The target was a DUF4926 domain-containing protein from Actinomycetota.

Target sequence: MSVRSSPVGSRGRVTSSGAIRPGRLGEVMVSIRGGVESFYARDVDGGTIEPYTEIVVVDYEPPRTVLVTPLPEESL

Starting minibinder: HEIEKLKSMVKVAIENQDSKFEKAKKEIEKKLGKDLSEEQIEEIAKKFLLKDYTDEAEDLGLNSPRVKEIARKLAKSESKKDMEKILKEFN

The two are predicted to dock like this:
Amino acid sequence: MSVRSSPVGSRGRVTSSGAIRPGRLGEVMVSIRGGVESFYARDVDGGTIEPYTEIVVVDYEPPRTVLVTPLPEESL
Amino acid sequence: HEIEKLKSMVKVAIENQDSKFEKAKKEIEKKLGKDLSEEQIEEIAKKFLLKDYTDEAEDLGLNSPRVKEIARKLAKSESKKDMEKILKEFN
Repeated sequence: MSVRSSPVGSRGRVTSSGAIRPGRLGEVMVSIRGGVESFYARDVDGGTIEPYTEIVVVDYEPPRTVLVTPLPEESL
Repeated sequence: HEIEKLKSMVKVAIENQDSKFEKAKKEIEKKLGKDLSEEQIEEIAKKFLLKDYTDEAEDLGLNSPRVKEIARKLAKSESKKDMEKILKEFN
């Protein structure tokens, strides 16, 4: 199998103008196979994700929409 | 009827949570690489579980705010005792 089309499990980042809000799709750029593709996005928890936040794709909801979560910060 | 379906979903989750969580962690490590801490991997895995529980509830026709809250509680649970407390909320 040589085709890998799913963005699930990939890293990405919310675009400068694509903030994610409850009830409103945002936009992310997702790294796939060494390239970058854009998707509409919403938060898996239904919350807010600010621009430039690094995210992980949790699910793909065709067409062109992904469910994402912020990459947890490693702090302390 | 909806309460009974939700109880059944929670009972199945109690039986399978450890296995699902470990599987999700392994997949995240494989896909996202070595630069994530164990804590980051665990938090991401909980979000995958949240999606799974939400999908299972929707397949049963359950999509109320209460159902979503229970899905969040299940996904955040770190022990079977925490999950059993969720089940007691139906009594």

All structures and binding outcomes here came from computer prediction, with nothing measured at the bench.

The first design changed the binder's K to E at positions 47 and 51, and computed binding went down sharply. K47 had formed a salt bridge with target D45, and K51 with target D59. With glutamates there, the model could not place the binder reliably, probably because acid now faced acid. The starting sequence remained the template, the best design so far.

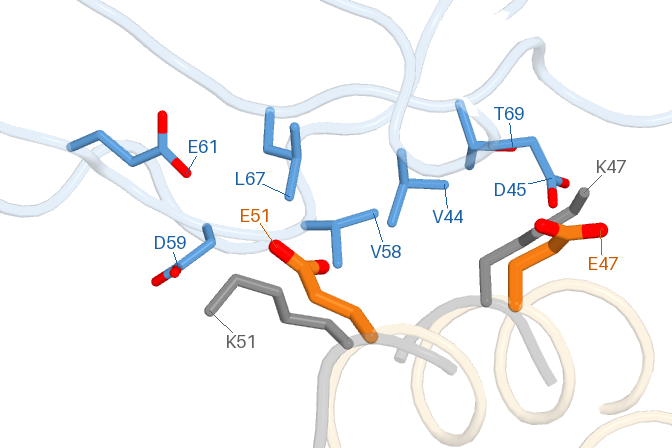
K to E at positions 47 and 51, overlaid on the earlier pose near target D45 and D59, with old side chains gray, new ones orange and target residues blue. Throughout, dashed lines are the polar contacts of just the one model drawn; the text follows the consensus of the predictions, so the two can differ.

Changing Q to S at position 40 and E to I at position 43 underperformed in silico. Both new residues still touched target P72, but S40 traded glutamine's hydrogen bond to that proline's backbone for one to target E73. Binder positions 37 and 40 also lost touch with target E74, so serine may have been too short.

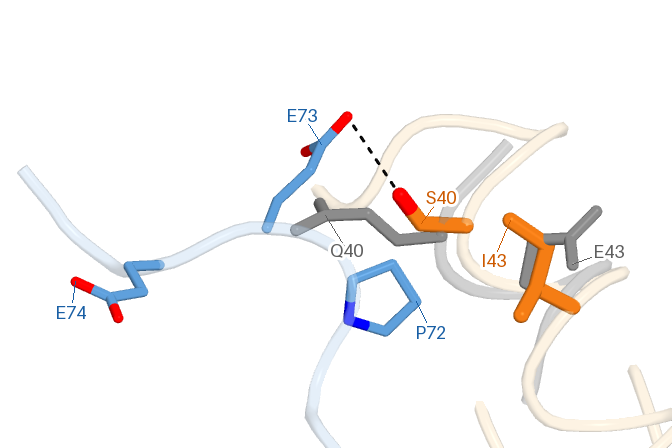
Q to S at position 40 and E to I at position 43, beside target P72, E73 and E74.

With D to E at position 35 and T to L at position 54, the next design came out ahead in the prediction. E35 kept the salt bridge to target R11, L54 grazed target V44 where threonine had made no lasting contact, and binder E39 gained a hydrogen bond to target S75. Either change could have been responsible, and both entered the template.

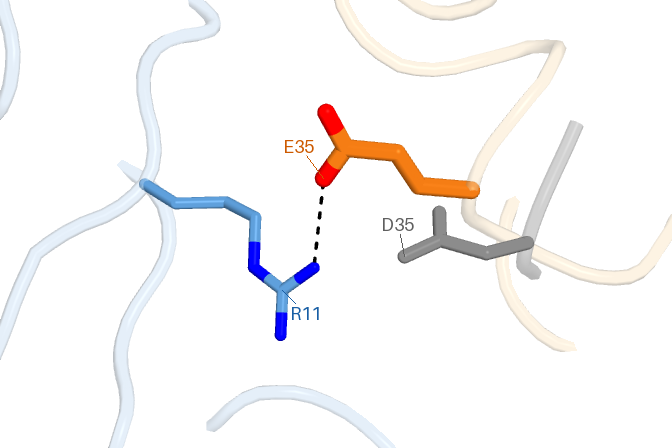
D to E at position 35, beside target R11.

K to R at position 51 and D to N at position 55 left computed binding about level. N55 replaced a like-charge encounter with target D59 by a hydrogen bond. R51 bonded to the backbone of target V58, but lost lysine's salt bridge and its packing against target L67. Gains and losses may have cancelled, and neither change was kept.

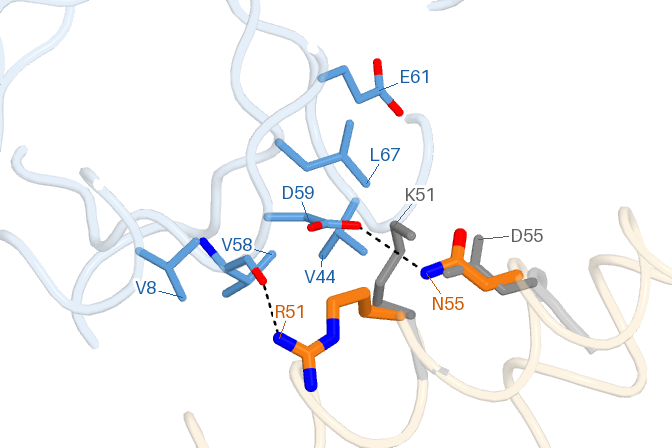
K to R at position 51 and D to N at position 55, near target V58, D59 and L67.

In the loop after the binder's first helix, L to Q at position 36 and S to K at position 37 were predicted to diminish binding greatly. Leucine had rested against target L71, whereas glutamine hydrogen-bonded to target R11, which lost its salt bridge with binder E35. K37 gave up serine's contact with target E74. The new polar bond apparently could not repay those losses.

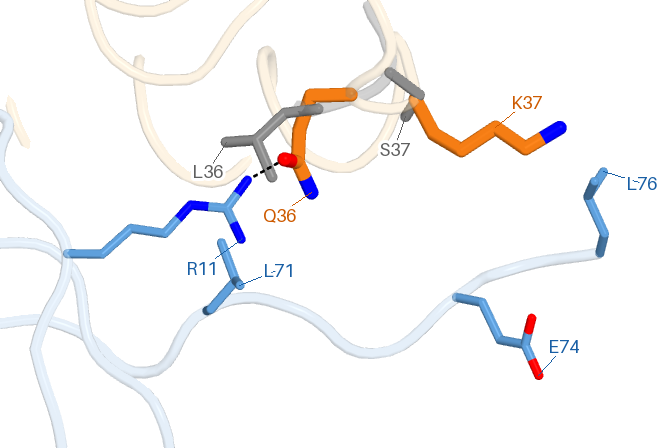
L to Q at position 36 and S to K at position 37, with target R11, L71 and E74.

A design with Q to K at position 40 and K to R at position 47 was less likely to bind, by the model. K40 gained a salt bridge to target E74 but dropped the backbone bond to target P72. R47 hydrogen-bonded to target T69 while leaving target V44 and D45, and binder E39 and R72 lost hydrogen bonds too. Suitable charges, it seemed, also needed suitable geometry.

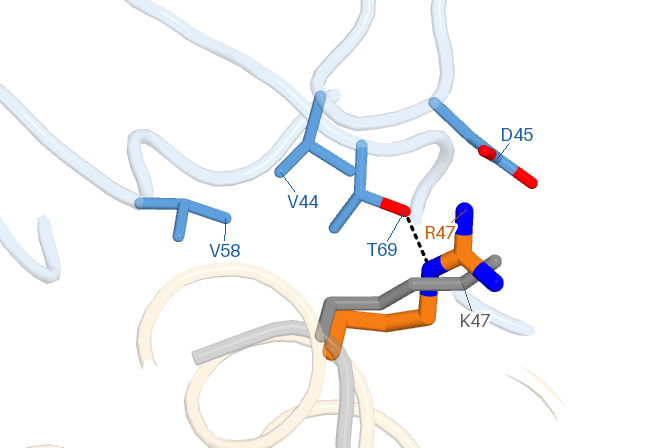
K to R at position 47, among target V44, D45 and T69.

S to Y at position 37, paired with L to W at position 50, came out far behind in the prediction. Serine had touched target E74, and leucine had lain against target V44 and D45. The aromatic rings may have been too bulky, though no dependable complex emerged to show it.

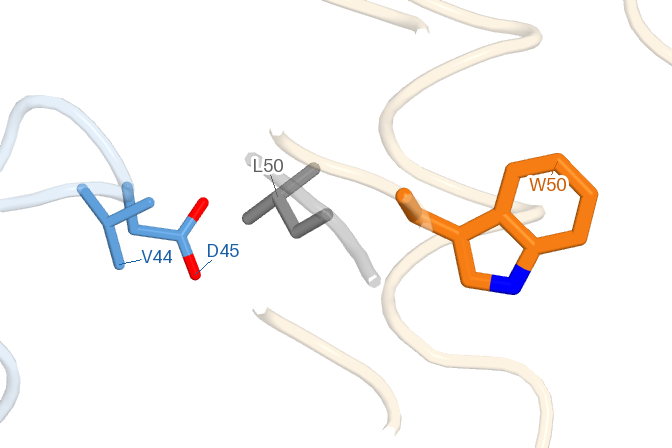
L to W at position 50, overlaid on the earlier pose beside target V44 and D45.

Next came K to E at position 23 and E to K at position 39, which performed much like the template in silico. Position 23 made no lasting target contact either way. K39 lost the hydrogen bond to target S75, suggesting that this bond mattered little. The template stayed as it was.

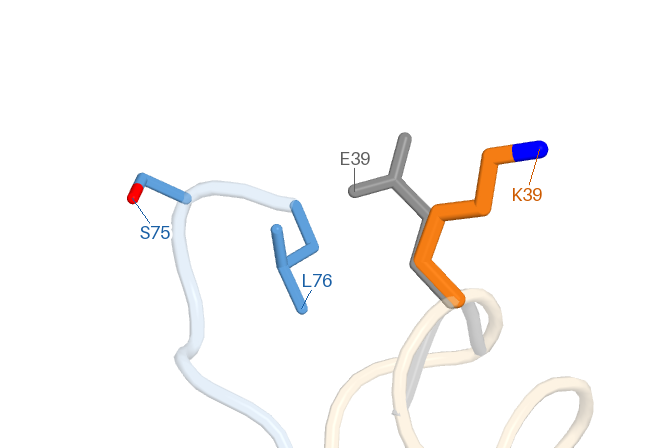
E to K at position 39, near target S75 and L76.

With Q to E at position 40 and D to Y at position 52, computed binding fell steeply. Glutamate lacks the amide that can donate a hydrogen bond to the backbone of target P72, and it brought a negative charge close to target E74. That offered a plausible cause, although Y52, which had no stable target contact, could have acted indirectly. Binder L32 also parted from target R11.

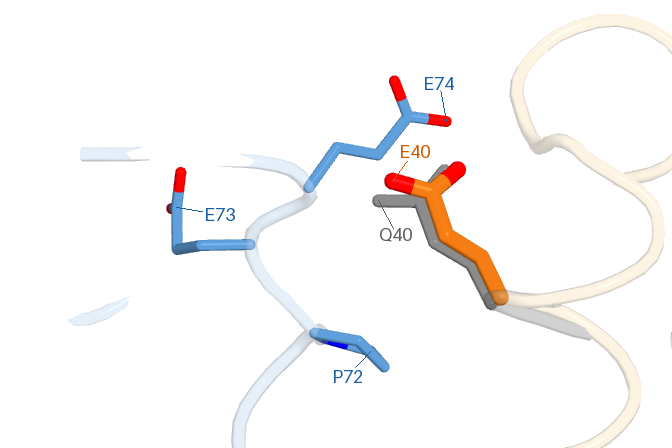
Q to E at position 40, beside target P72, E73 and E74.

K to Y at position 51 and R to Y at position 72 underperformed badly in silico. The template's K51 and R72 had formed salt bridges with target D59 and D45, respectively. Neutral tyrosines could supply neither, which may explain why the binder's placement became uncertain.

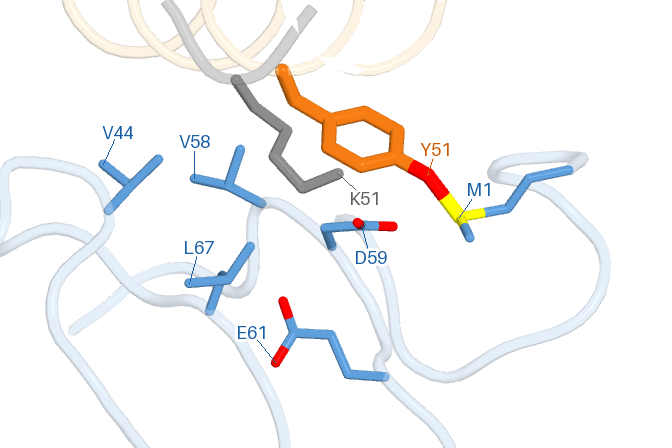
K to Y at position 51, near target V58, D59 and L67.

Changing K to L at position 47 and R to K at position 72 made the design far less likely to bind, by the model. Both original residues had paired with target D45, and no convincing arrangement survived their replacement. Leucine removed a charge and lysine shortened the reach of another, so either might have contributed.

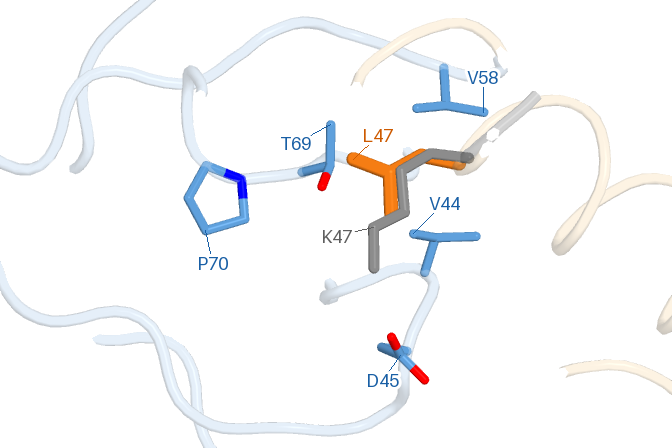
K to L at position 47, overlaid on the earlier pose near target V44, D45 and T69.

K to Q at position 31 with R to Y at position 72 came out behind in the prediction. Q31 kept the backbone hydrogen bond to target V8 but lost the one to target S6. Y72 still bonded to the backbone of target D45, without a salt bridge. Since this tyrosine allowed a defined complex here, the earlier, larger drop probably owed something to its partner, binder Y51.

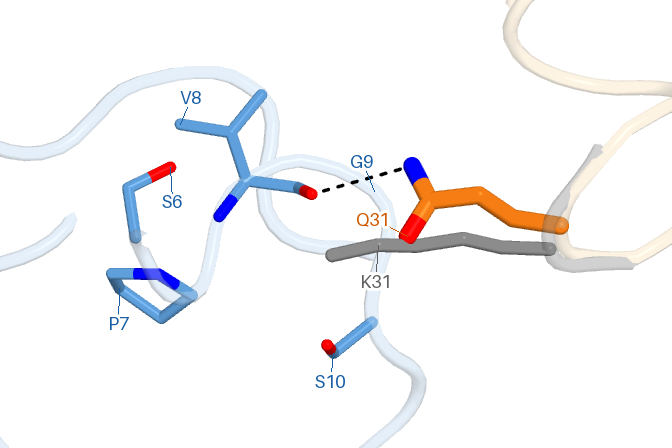
K to Q at position 31, along target residues S6 to S10.

E to V at position 27 and F to L at position 90 were predicted to boost binding. V27 brushed target V8, which glutamate had not steadily touched, while position 90 stayed out of contact. Binder R72 even lost its backbone bond to target D45. A nonpolar neighbor may have suited target V8, but the contacts did not clearly explain the gain. Both changes were carried into the template.

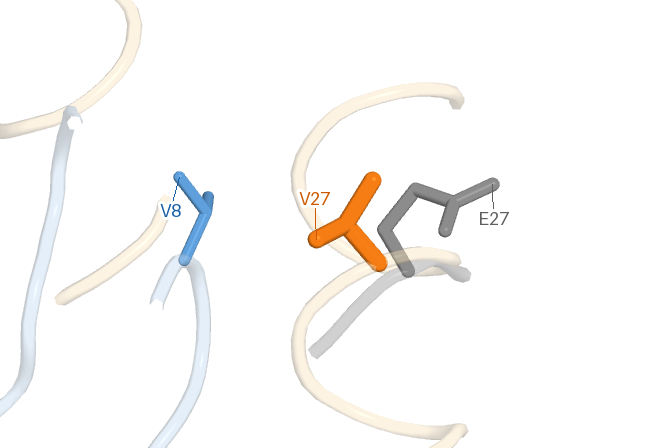
E to V at position 27, beside target V8.

Against that template, I to L at position 44 and L to K at position 50 sent computed binding far down. Binder L44 still met target V56 and P72. K50 exchanged leucine's packing for a salt bridge to target D45, while binder R72 lost its own bridge there and binder K47 left target V44. The added lysine may have displaced a better partner, though the altered shape at position 44 could also have mattered.

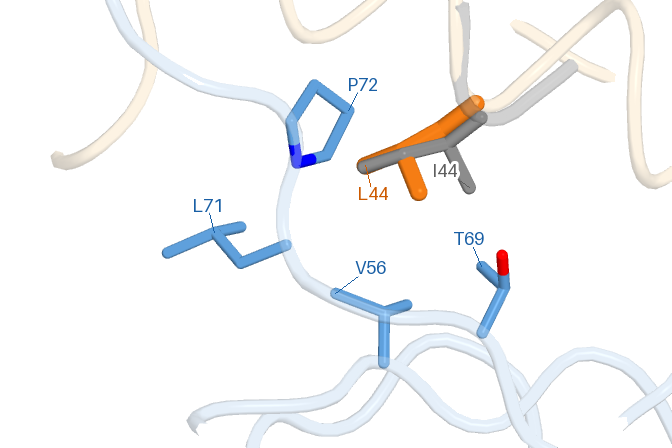
I to L at position 44, near target V56, L71 and P72.

The design carrying F to Y at position 48 and L to A at position 50 underperformed heavily in silico. F48 had nestled against target V8 and V58, and L50 against target V44 and D45. The model settled on no trustworthy complex, perhaps because a hydroxyl sat poorly among valines or because alanine left a gap.

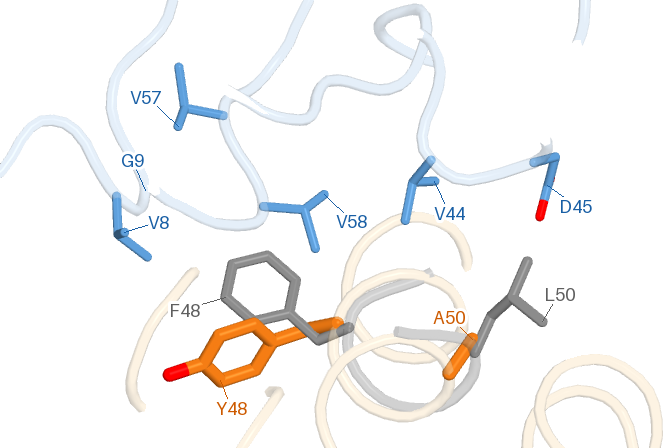
F to Y at position 48 and L to A at position 50, overlaid on the earlier pose near target V8, V44, D45 and V58.

K to D at position 31 and L to Q at position 36 were predicted to diminish binding severely. D31 still touched target G9 but lost lysine's hydrogen bonds to target S6, V8 and S10, as expected of a short side chain with no donor. Q36 stayed against target L71 this time, though a polar amide was presumably a poorer match than leucine.

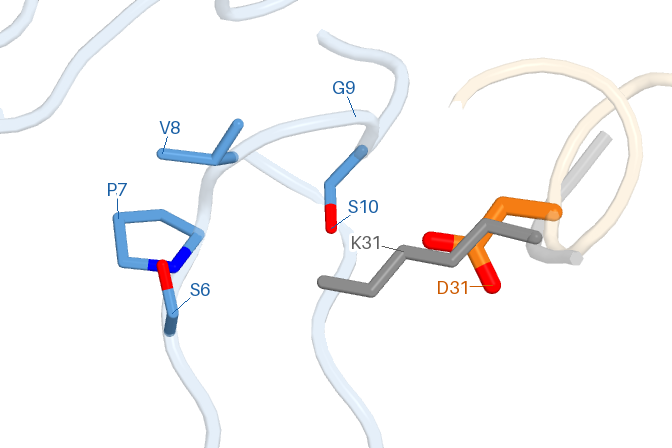
K to D at position 31, along target residues S6 to S10.

With K to T at position 31 and L to N at position 50, the design was much less likely to bind, by the model. Its position on the target could not be resolved with confidence. Threonine probably lacked lysine's reach toward target S6 and V8, and asparagine lacked leucine's nonpolar surface for target V44.

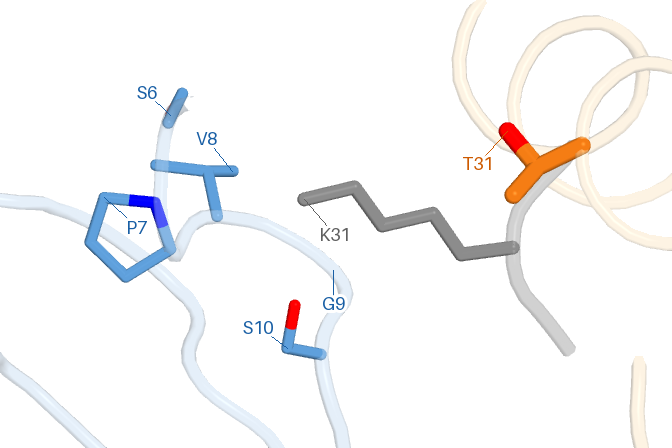
K to T at position 31, overlaid on the earlier pose along target residues S6 to S10.

The best design overall therefore combined E to V at position 27, D to E at position 35, T to L at position 54 and F to L at position 90. It came out far ahead of the start in the prediction, with a confidently modelled interface.

Its sequence was: HEIEKLKSMVKVAIENQDSKFEKAKKVIEKKLGKELSEEQIEEIAKKFLLKDYLDEAEDLGLNSPRVKEIARKLAKSESKKDMEKILKELN

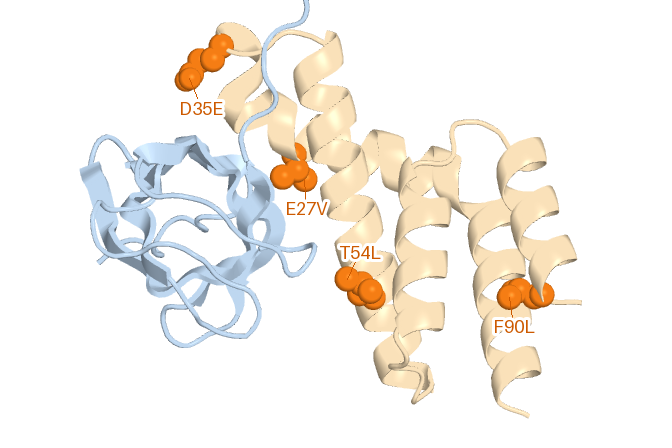
The final complex, with the target pale blue, the binder pale orange and side chains that differ from the start as orange spheres.

For this target, the predictions favored a nonpolar center bordered by well-placed charges and hydrogen bond donors. The binder's L32, L36, I44, F48 and L50 covered the target's V8, V44, V56, V58, L71 and P72. Around them, the preferred binder had K47 and R72 facing target D45, a positive residue at 51 near target D59, and an acid at 35 facing target R11. Long donors, K31 and Q40, reached the backbone of the target's loops.

The predicted gains came from paired changes that left this center intact, kept the acid at 35 and placed aliphatic residues at or beyond its rim. Although no change was tested alone, the predictions argued against removing the positive charge at binder positions 47, 51 or 72, shortening 31 or 40 or making them acidic, adding polarity at 36 or 48, and replacing L50 with something much larger, smaller or more polar.